# Mutating a minibinder against CheW

The target was the chemotaxis protein CheW from Spirochaetota, possibly one domain of it: MSDNQGATSRYLSFVLGESVYAIPVGKVEVVLEMQAITRVPNAKPIVCGVINHRGSVVPVIDLAVSFSGSGQQNLAVAALIVLQLECDGELASFAMLADGVREVIDLDASVIEAIPDLGTRPSAGQAGNEKFVQAIAHVSDGFVIIVDMDAVYREAAA

The starting design was a 91-residue minibinder: MSREELRRRAQRALREARRVLRRAGYSPEEIFRLLFRAYLHGRRNPDQPSYEGPPDAPGLVISMPFVGRAIISSLRITRNGRVLFERQVFQ

Predicted structure:
């Protein structure tokens, strides 16, 4: 069983709202330019619609709590990050909406730390992207938020 | 004081803060959201660590200053100018 041997791991960083987030690059299938998203009636709040990616319908996840007023995008850097996740032996694809994709960064375990225990995290259907935070990583000009991808998948699938 | 002792004191302060906020009428989910946003705000704004609550928590201010990388130095909660909770962690 491989573990955190102090090795550096690679993450894709991206902007959503006022925060910079990071996900393991090995889970990223592709980064797409922003494209039209087909709305799905009665979808879970986190699911803002679907896209067609390589002939498959892929749900689009919006992690931002307060996106209700900013559905129109004037940002040239907005992107869709297509991810693959294995959960319970099943491989699932979904896309995350980002205001902008930054870079691949190397983070070792010494700069990653858990957030303190702040009590019960919001459950599925509750507002806010705070429930998707796994850890915080220190970088030279601040910090990035490491996303709990299992929590994102469970929220989207519930 | 060791890093472990500071973490233990910070965690105790956070537990007490959660109790105070519950008595003030906030739900567990609201409390997590408020404290997490205050935590991030303090990390981003070392010179102005006071987080002002959103419209659905009006008048609430949570100050969570940090010493060093991730050590909470104190925790203060006021509502409409009245101190509901205050604890020093690092001295």
């Amino acid at each position: 069983m491989s573990d955190n041997q102090g090795a550096t791991s690679r993450y894709l960083s991206f902007v959503l709202g006022e925060s910079v987030y990071a996900i393991p690059v090995g889970k990223v299938e592709v980064v797409l330019e922003m494209q039209a998203i087909t709305r799905v009636p009665n979808a879970k709040p986190i699911v803002c619609g679907v896209i067609n990616h390589r002939g498959s319908v892929v749900p689009v996840i919006d992690l931002a709590v307060s996106f209700s007023g900013s559905g129109q995008q004037n940002l040239a850097v907005a992107a869709l990050i297509v991810l693959q996740l294995e959960c319970d032996g099943e491989l699932a694809s979904f896309a995350m909406l980002a205001d902008g994709v930054r870079e691949v960064i190397d983070l070792d375990a010494s700069v990653i730390e858990a957030i303190p225990d702040l009590g019960t995290r919001p459950s599925a259907g509750q507002a806010g992207n705070e429930k998707f935070v796994q850890a915080i990583a220190h970088v030279s000009d601040g910090f990035v938020i490491i996303v709990d991808m299992d929590a994102v998948y469970r929220e989207a699938a519930a | 004081m060791s890093r472990e002792e500071l973490r233990r004191r910070a965690q105790r302060a956070l537990r007490e803060a959660r109790r105070v906020l519950r008595r003030a009428g906030y739900s567990p989910e609201e409390i997590f959201r408020l404290l997490f946003r205050a935590y991030l705000h303090g990390r981003r704004n070392p010179d102005q660590p006071s987080y002002e609550g959103p419209p659905d928590a009006p008048g609430l201010v949570i100050s969570m200053p940090f010493v060093g990388r991730a050590i909470i130095s104190s925790l203060r909660i006021t509502r409409n100018g009245r101190v509901l909770f205050e604890r020093q962690v690092f001295q």

The site centred on a target loop that included Pro116, Asp117 and Leu118. From the binder's first helix, Gln11 and Arg18 hydrogen-bonded to this loop's backbone, while Leu14 lay against it. From the second helix, Phe32, Leu35 and Phe36 gathered around target Leu118, and Leu40, Arg43 and Arg44 met target Phe143 on a strand.

All structures and binding effects described here were computed, not measured. Each mutant was built from and compared with the incumbent, the best design so far.

## 1. F32R and R44E

Together, F32R and R44E ranked far worse than the start. Binder Phe32 had lain along target Leu118 through Pro122, and binder Arg44 had hydrogen-bonded to target Ser19. The mutant could not be placed reliably on CheW. Losing the ring or reversing the charge could each account for that.

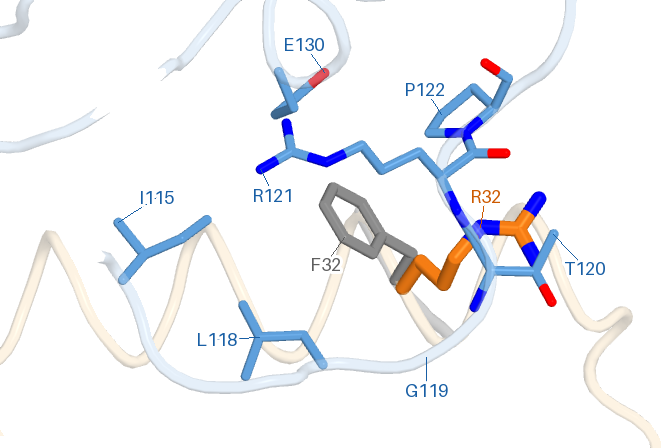
F32R laid onto the earlier pose near target Leu118 and Pro122, with the old side chain gray, the new one orange and target residues blue. Here and below, any dashes link polar atoms that lie close in one sampled model; only those that persist from model to model count as bonds in the text.

## 2. R18E and L40F

The predicted effect of R18E with L40F was strongly negative, and no dependable binding arrangement emerged. Glutamate cannot replace binder Arg18 as a hydrogen-bond donor and might repel target Asp117. Alternatively, a ring in place of binder Leu40 may have crowded target Phe143.

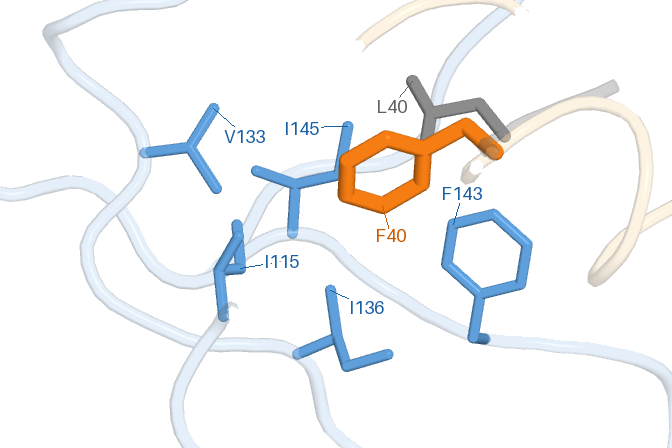
L40F beside target Val133, Ile136 and Phe143.

## 3. F32Y

F32Y ranked better and became the incumbent. Tyrosine kept all of the phenylalanine's contacts, suggesting that the loop suited a flat ring and had room for a hydroxyl. Hydrogen bonds also appeared elsewhere, from binder Glu29 to target Gln126 and from binder Arg69 to the backbone of target Ser110, so the benefit may have been indirect.

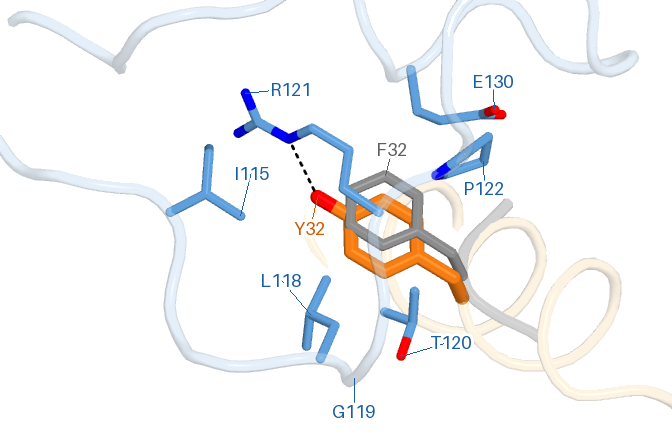
F32Y beside target Leu118 through Pro122 and Glu130.

## 4. R18Y and R37K

R18Y with R37K was expected to hurt badly. In the incumbent, Arg18 made both a backbone hydrogen bond and a salt bridge with target Asp117, whereas Arg37 only grazed target Glu130. Since lysine preserves charge, losing Arg18 seemed the likelier cause, though the mutant gave no trustworthy pose to inspect.

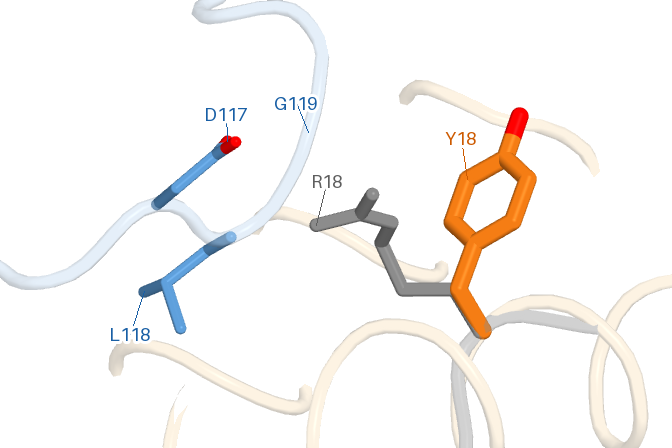
R18Y laid onto the earlier pose near target Asp117, Leu118 and Gly119.

## 5. Q11R and R18T

Combining Q11R and R18T was predicted to destabilize the complex greatly, and the binder's placement became uncertain. Both original residues had contacted target Asp117. Threonine is short and uncharged, so it could not keep the salt bridge, and an arginine at binder position 11 apparently did not compensate.

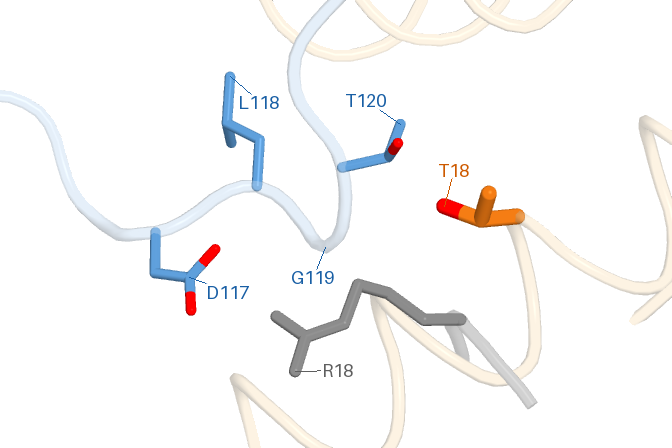
R18T near target Asp117 through Thr120.

## 6. R18G and F36I

The mutant carrying R18G and F36I ranked far worse and had no convincing pose. Glycine removed the side chain that paired with target Asp117, and it also tends to weaken helices. Isoleucine replaced a ring that had touched target Ile115, Leu118, Glu130 and Val133, but this pair could not show whether that mattered.

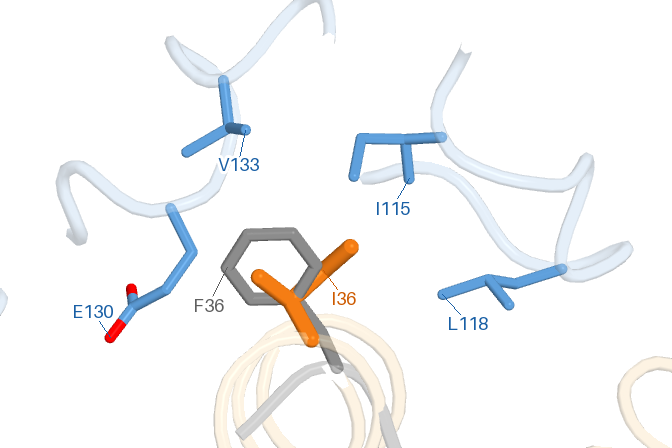
F36I among target Ile115, Leu118, Glu130 and Val133.

## 7. R37Y and Y39A

R37Y plus Y39A had a large negative predicted effect. Binder Tyr39 had rested on target Pro116, a common pairing of rings that alanine cannot reproduce, while binder Arg37 had offered a positive charge near target Glu130. With the mutant's position unresolved, neither loss could be singled out.

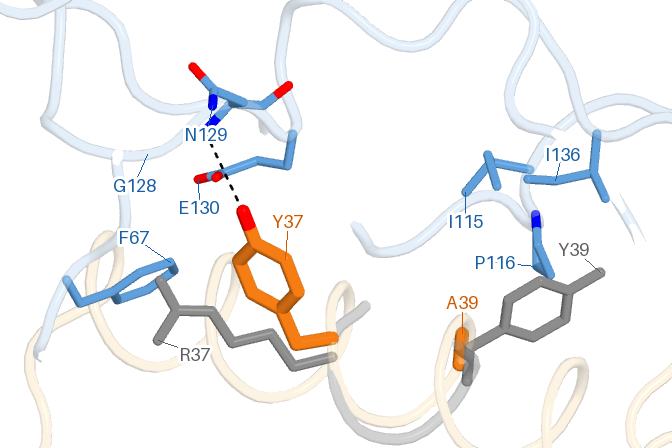
R37Y and Y39A with target Pro116, Glu130 and Ile136.

## 8. R43L

R43L was predicted to stabilize the complex and was carried forward. Binder Arg43 had hydrogen-bonded to target His138. Leucine gave up that bond, kept target Phe143 and added target Ile136, plausibly because this nonpolar patch preferred an uncharged neighbour. Elsewhere, binder Arg7 gained a salt bridge with target Glu113, and the backbone of binder Ala70 hydrogen-bonded to target His138.

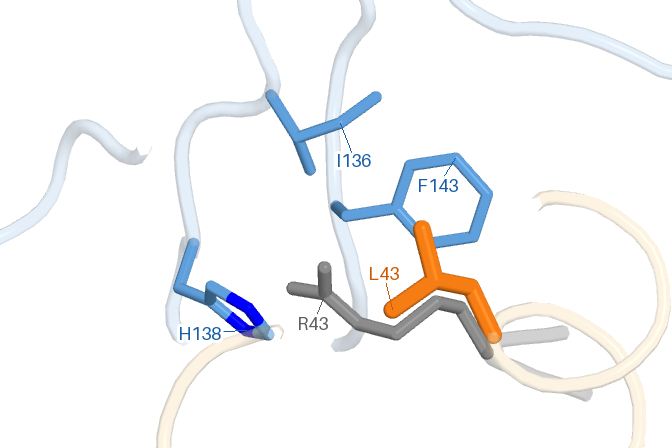
R43L beside target Ile136, His138 and Phe143.

## 9. R7K and R69E

R7K with R69E ranked about level, so the incumbent stayed. Binder Lys7 preserved the salt bridge to target Glu113. Binder Glu69 still touched target His138 but lost the arginine's contacts with target Ser110 and Val111, and binder Ala70 lost its hydrogen bond. Those contacts appeared dispensable.

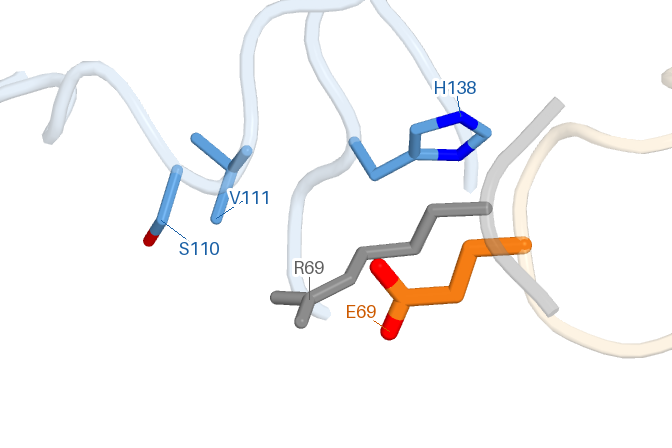
R69E near target Ser110, Val111 and His138.

## 10. L35I and R69K

L35I and R69K together were expected to hurt severely. Isoleucine branches closer to the backbone than leucine, and binder Ile35 hardly reached target Leu118. Binder Arg18 also lost its salt bridge to target Asp117, although binder Arg37 gained one with target Glu130. Binder Lys69 shed the same contacts that Glu69 had lost without apparent cost, which cast suspicion on L35I without isolating it.

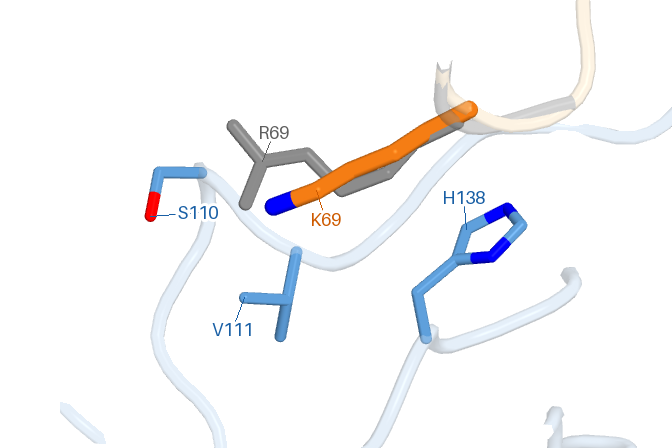
R69K near target Ser110, Val111 and His138.

## 11. Y32E

On its own, Y32E ranked far worse, yielding no reliable complex. Binder Tyr32 had covered target Leu118 through Pro122 and hydrogen-bonded to target Arg121. Glutamate probably failed to replace that broad surface, and it may also have repelled target Glu130.

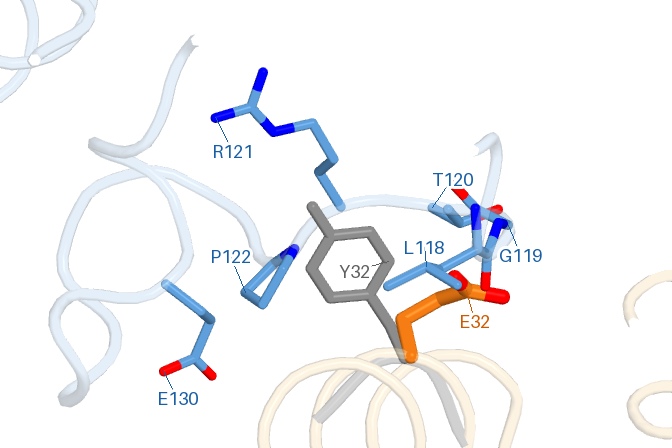
Y32E laid onto the earlier pose near target Leu118, Arg121 and Glu130.

## 12. E29Y

The predicted effect of E29Y was roughly neutral, and it was not kept. A hydrogen bond to target Gln126 gave way to ring contacts with target Pro122 and Gln126, while binder Ala70 lost its bond to target His138. Gains and losses may have cancelled.

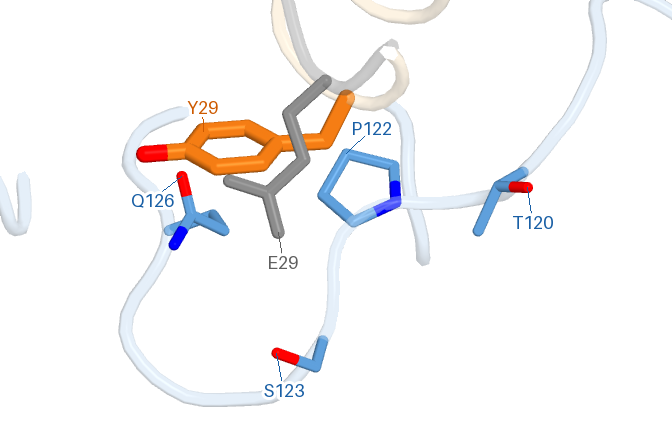
E29Y beside target Pro122, Ser123 and Gln126.

## 13. P28A and A70G

P28A with A70G left the ranking essentially unchanged, and the incumbent remained. Binder position 28 only brushed target Thr120 with either residue. Binder Gly70 retained little of alanine's contact with target Glu113 and His138, again suggesting that this part of the binder contributed little.

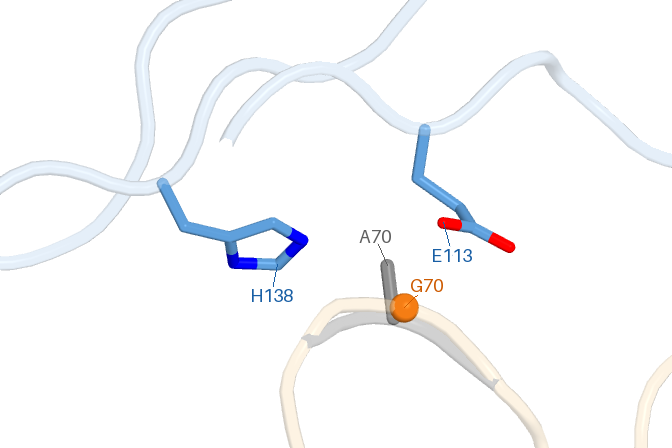
A70G near target Glu113 and His138.

## 14. F36L and R69H

F36L with R69H was expected to help, and both were kept. Binder Leu36 held the ring's contacts and added target Ile115, perhaps fitting the nonpolar surface better. Binder His69 lost the hydrogen bond to target Ser110, but binder Arg3 now bonded to the target backbone at Ser110 and Ile112. Binder Glu29 gained a bond to target Ser123, while binder Tyr32 lost touch with target Glu130. Either mutation could have driven the gain.

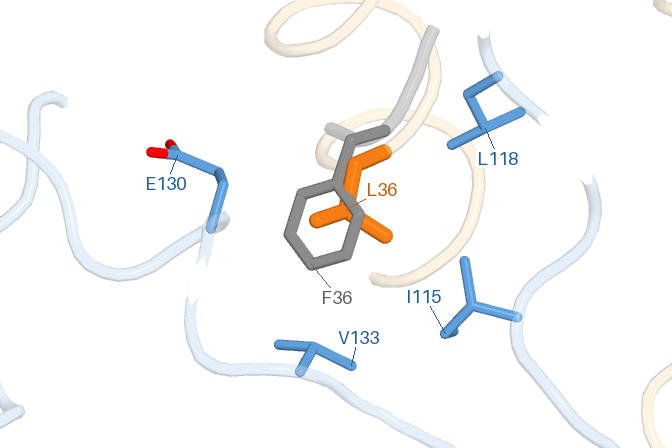
F36L among target Ile115, Leu118, Glu130 and Val133.

## 15. R33Y and L36I

R33Y with L36I ranked better and replaced the incumbent. Binder Arg33 had leaned on target Glu130. Tyr33 instead lay against target Pro122, Ala127 and Gly128, hydrogen-bonding to the backbone of the latter two, as a ring with a hydroxyl is suited to do. Binder Ile36 kept leucine's contacts except target Val133, and binder Tyr32 lost target Gly119. The new tyrosine offered a plausible explanation, but it was never tried alone.

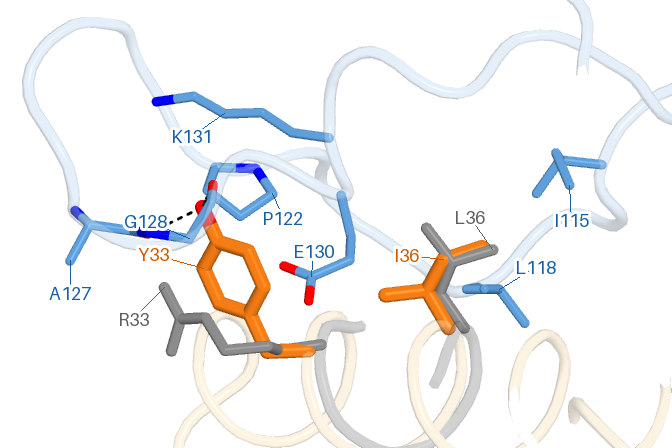
R33Y and L36I with target Leu118, Pro122, Ala127 and Gly128.

## The final design and its lessons

The best design carried F32Y, R33Y, F36I, R43L and R69H, and ranked far better than the start, with a confidently predicted interface: MSREELRRRAQRALREARRVLRRAGYSPEEIYYLLIRAYLHGLRNPDQPSYEGPPDAPGLVISMPFVGHAIISSLRITRNGRVLFERQVFQ

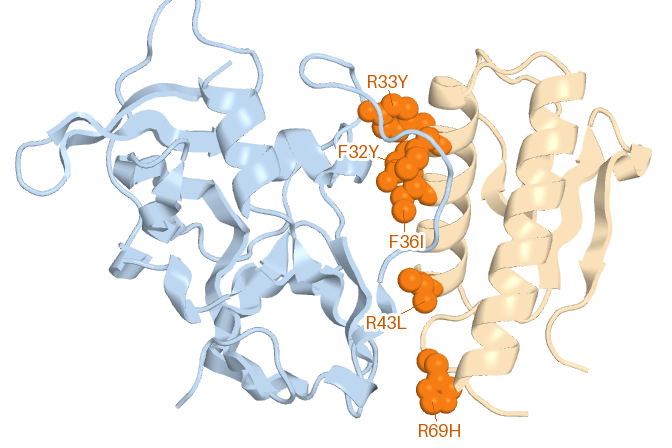
The whole final complex, with the target pale blue, the binder pale orange and side chains that differ from the start as orange spheres.

The predictions favored a binder that covered the target loop around Leu118 with nonpolar side chains: tyrosine at binder position 32, leucine at 35, and leucine or isoleucine at 36. They also favored leucine over arginine at 43, against target Ile136 and Phe143. Paired mutations suggested value in binder Tyr33 reaching the target backbone, Tyr39 covering target Pro116, and Arg18 pairing with target Asp117. Binder positions 7, 28, 29, 69 and 70 each tolerated some change.

The predictions argued against placing a charge at binder position 32 and against replacing Arg18. Every mutant lacking that arginine ranked far worse, although each also carried a second mutation.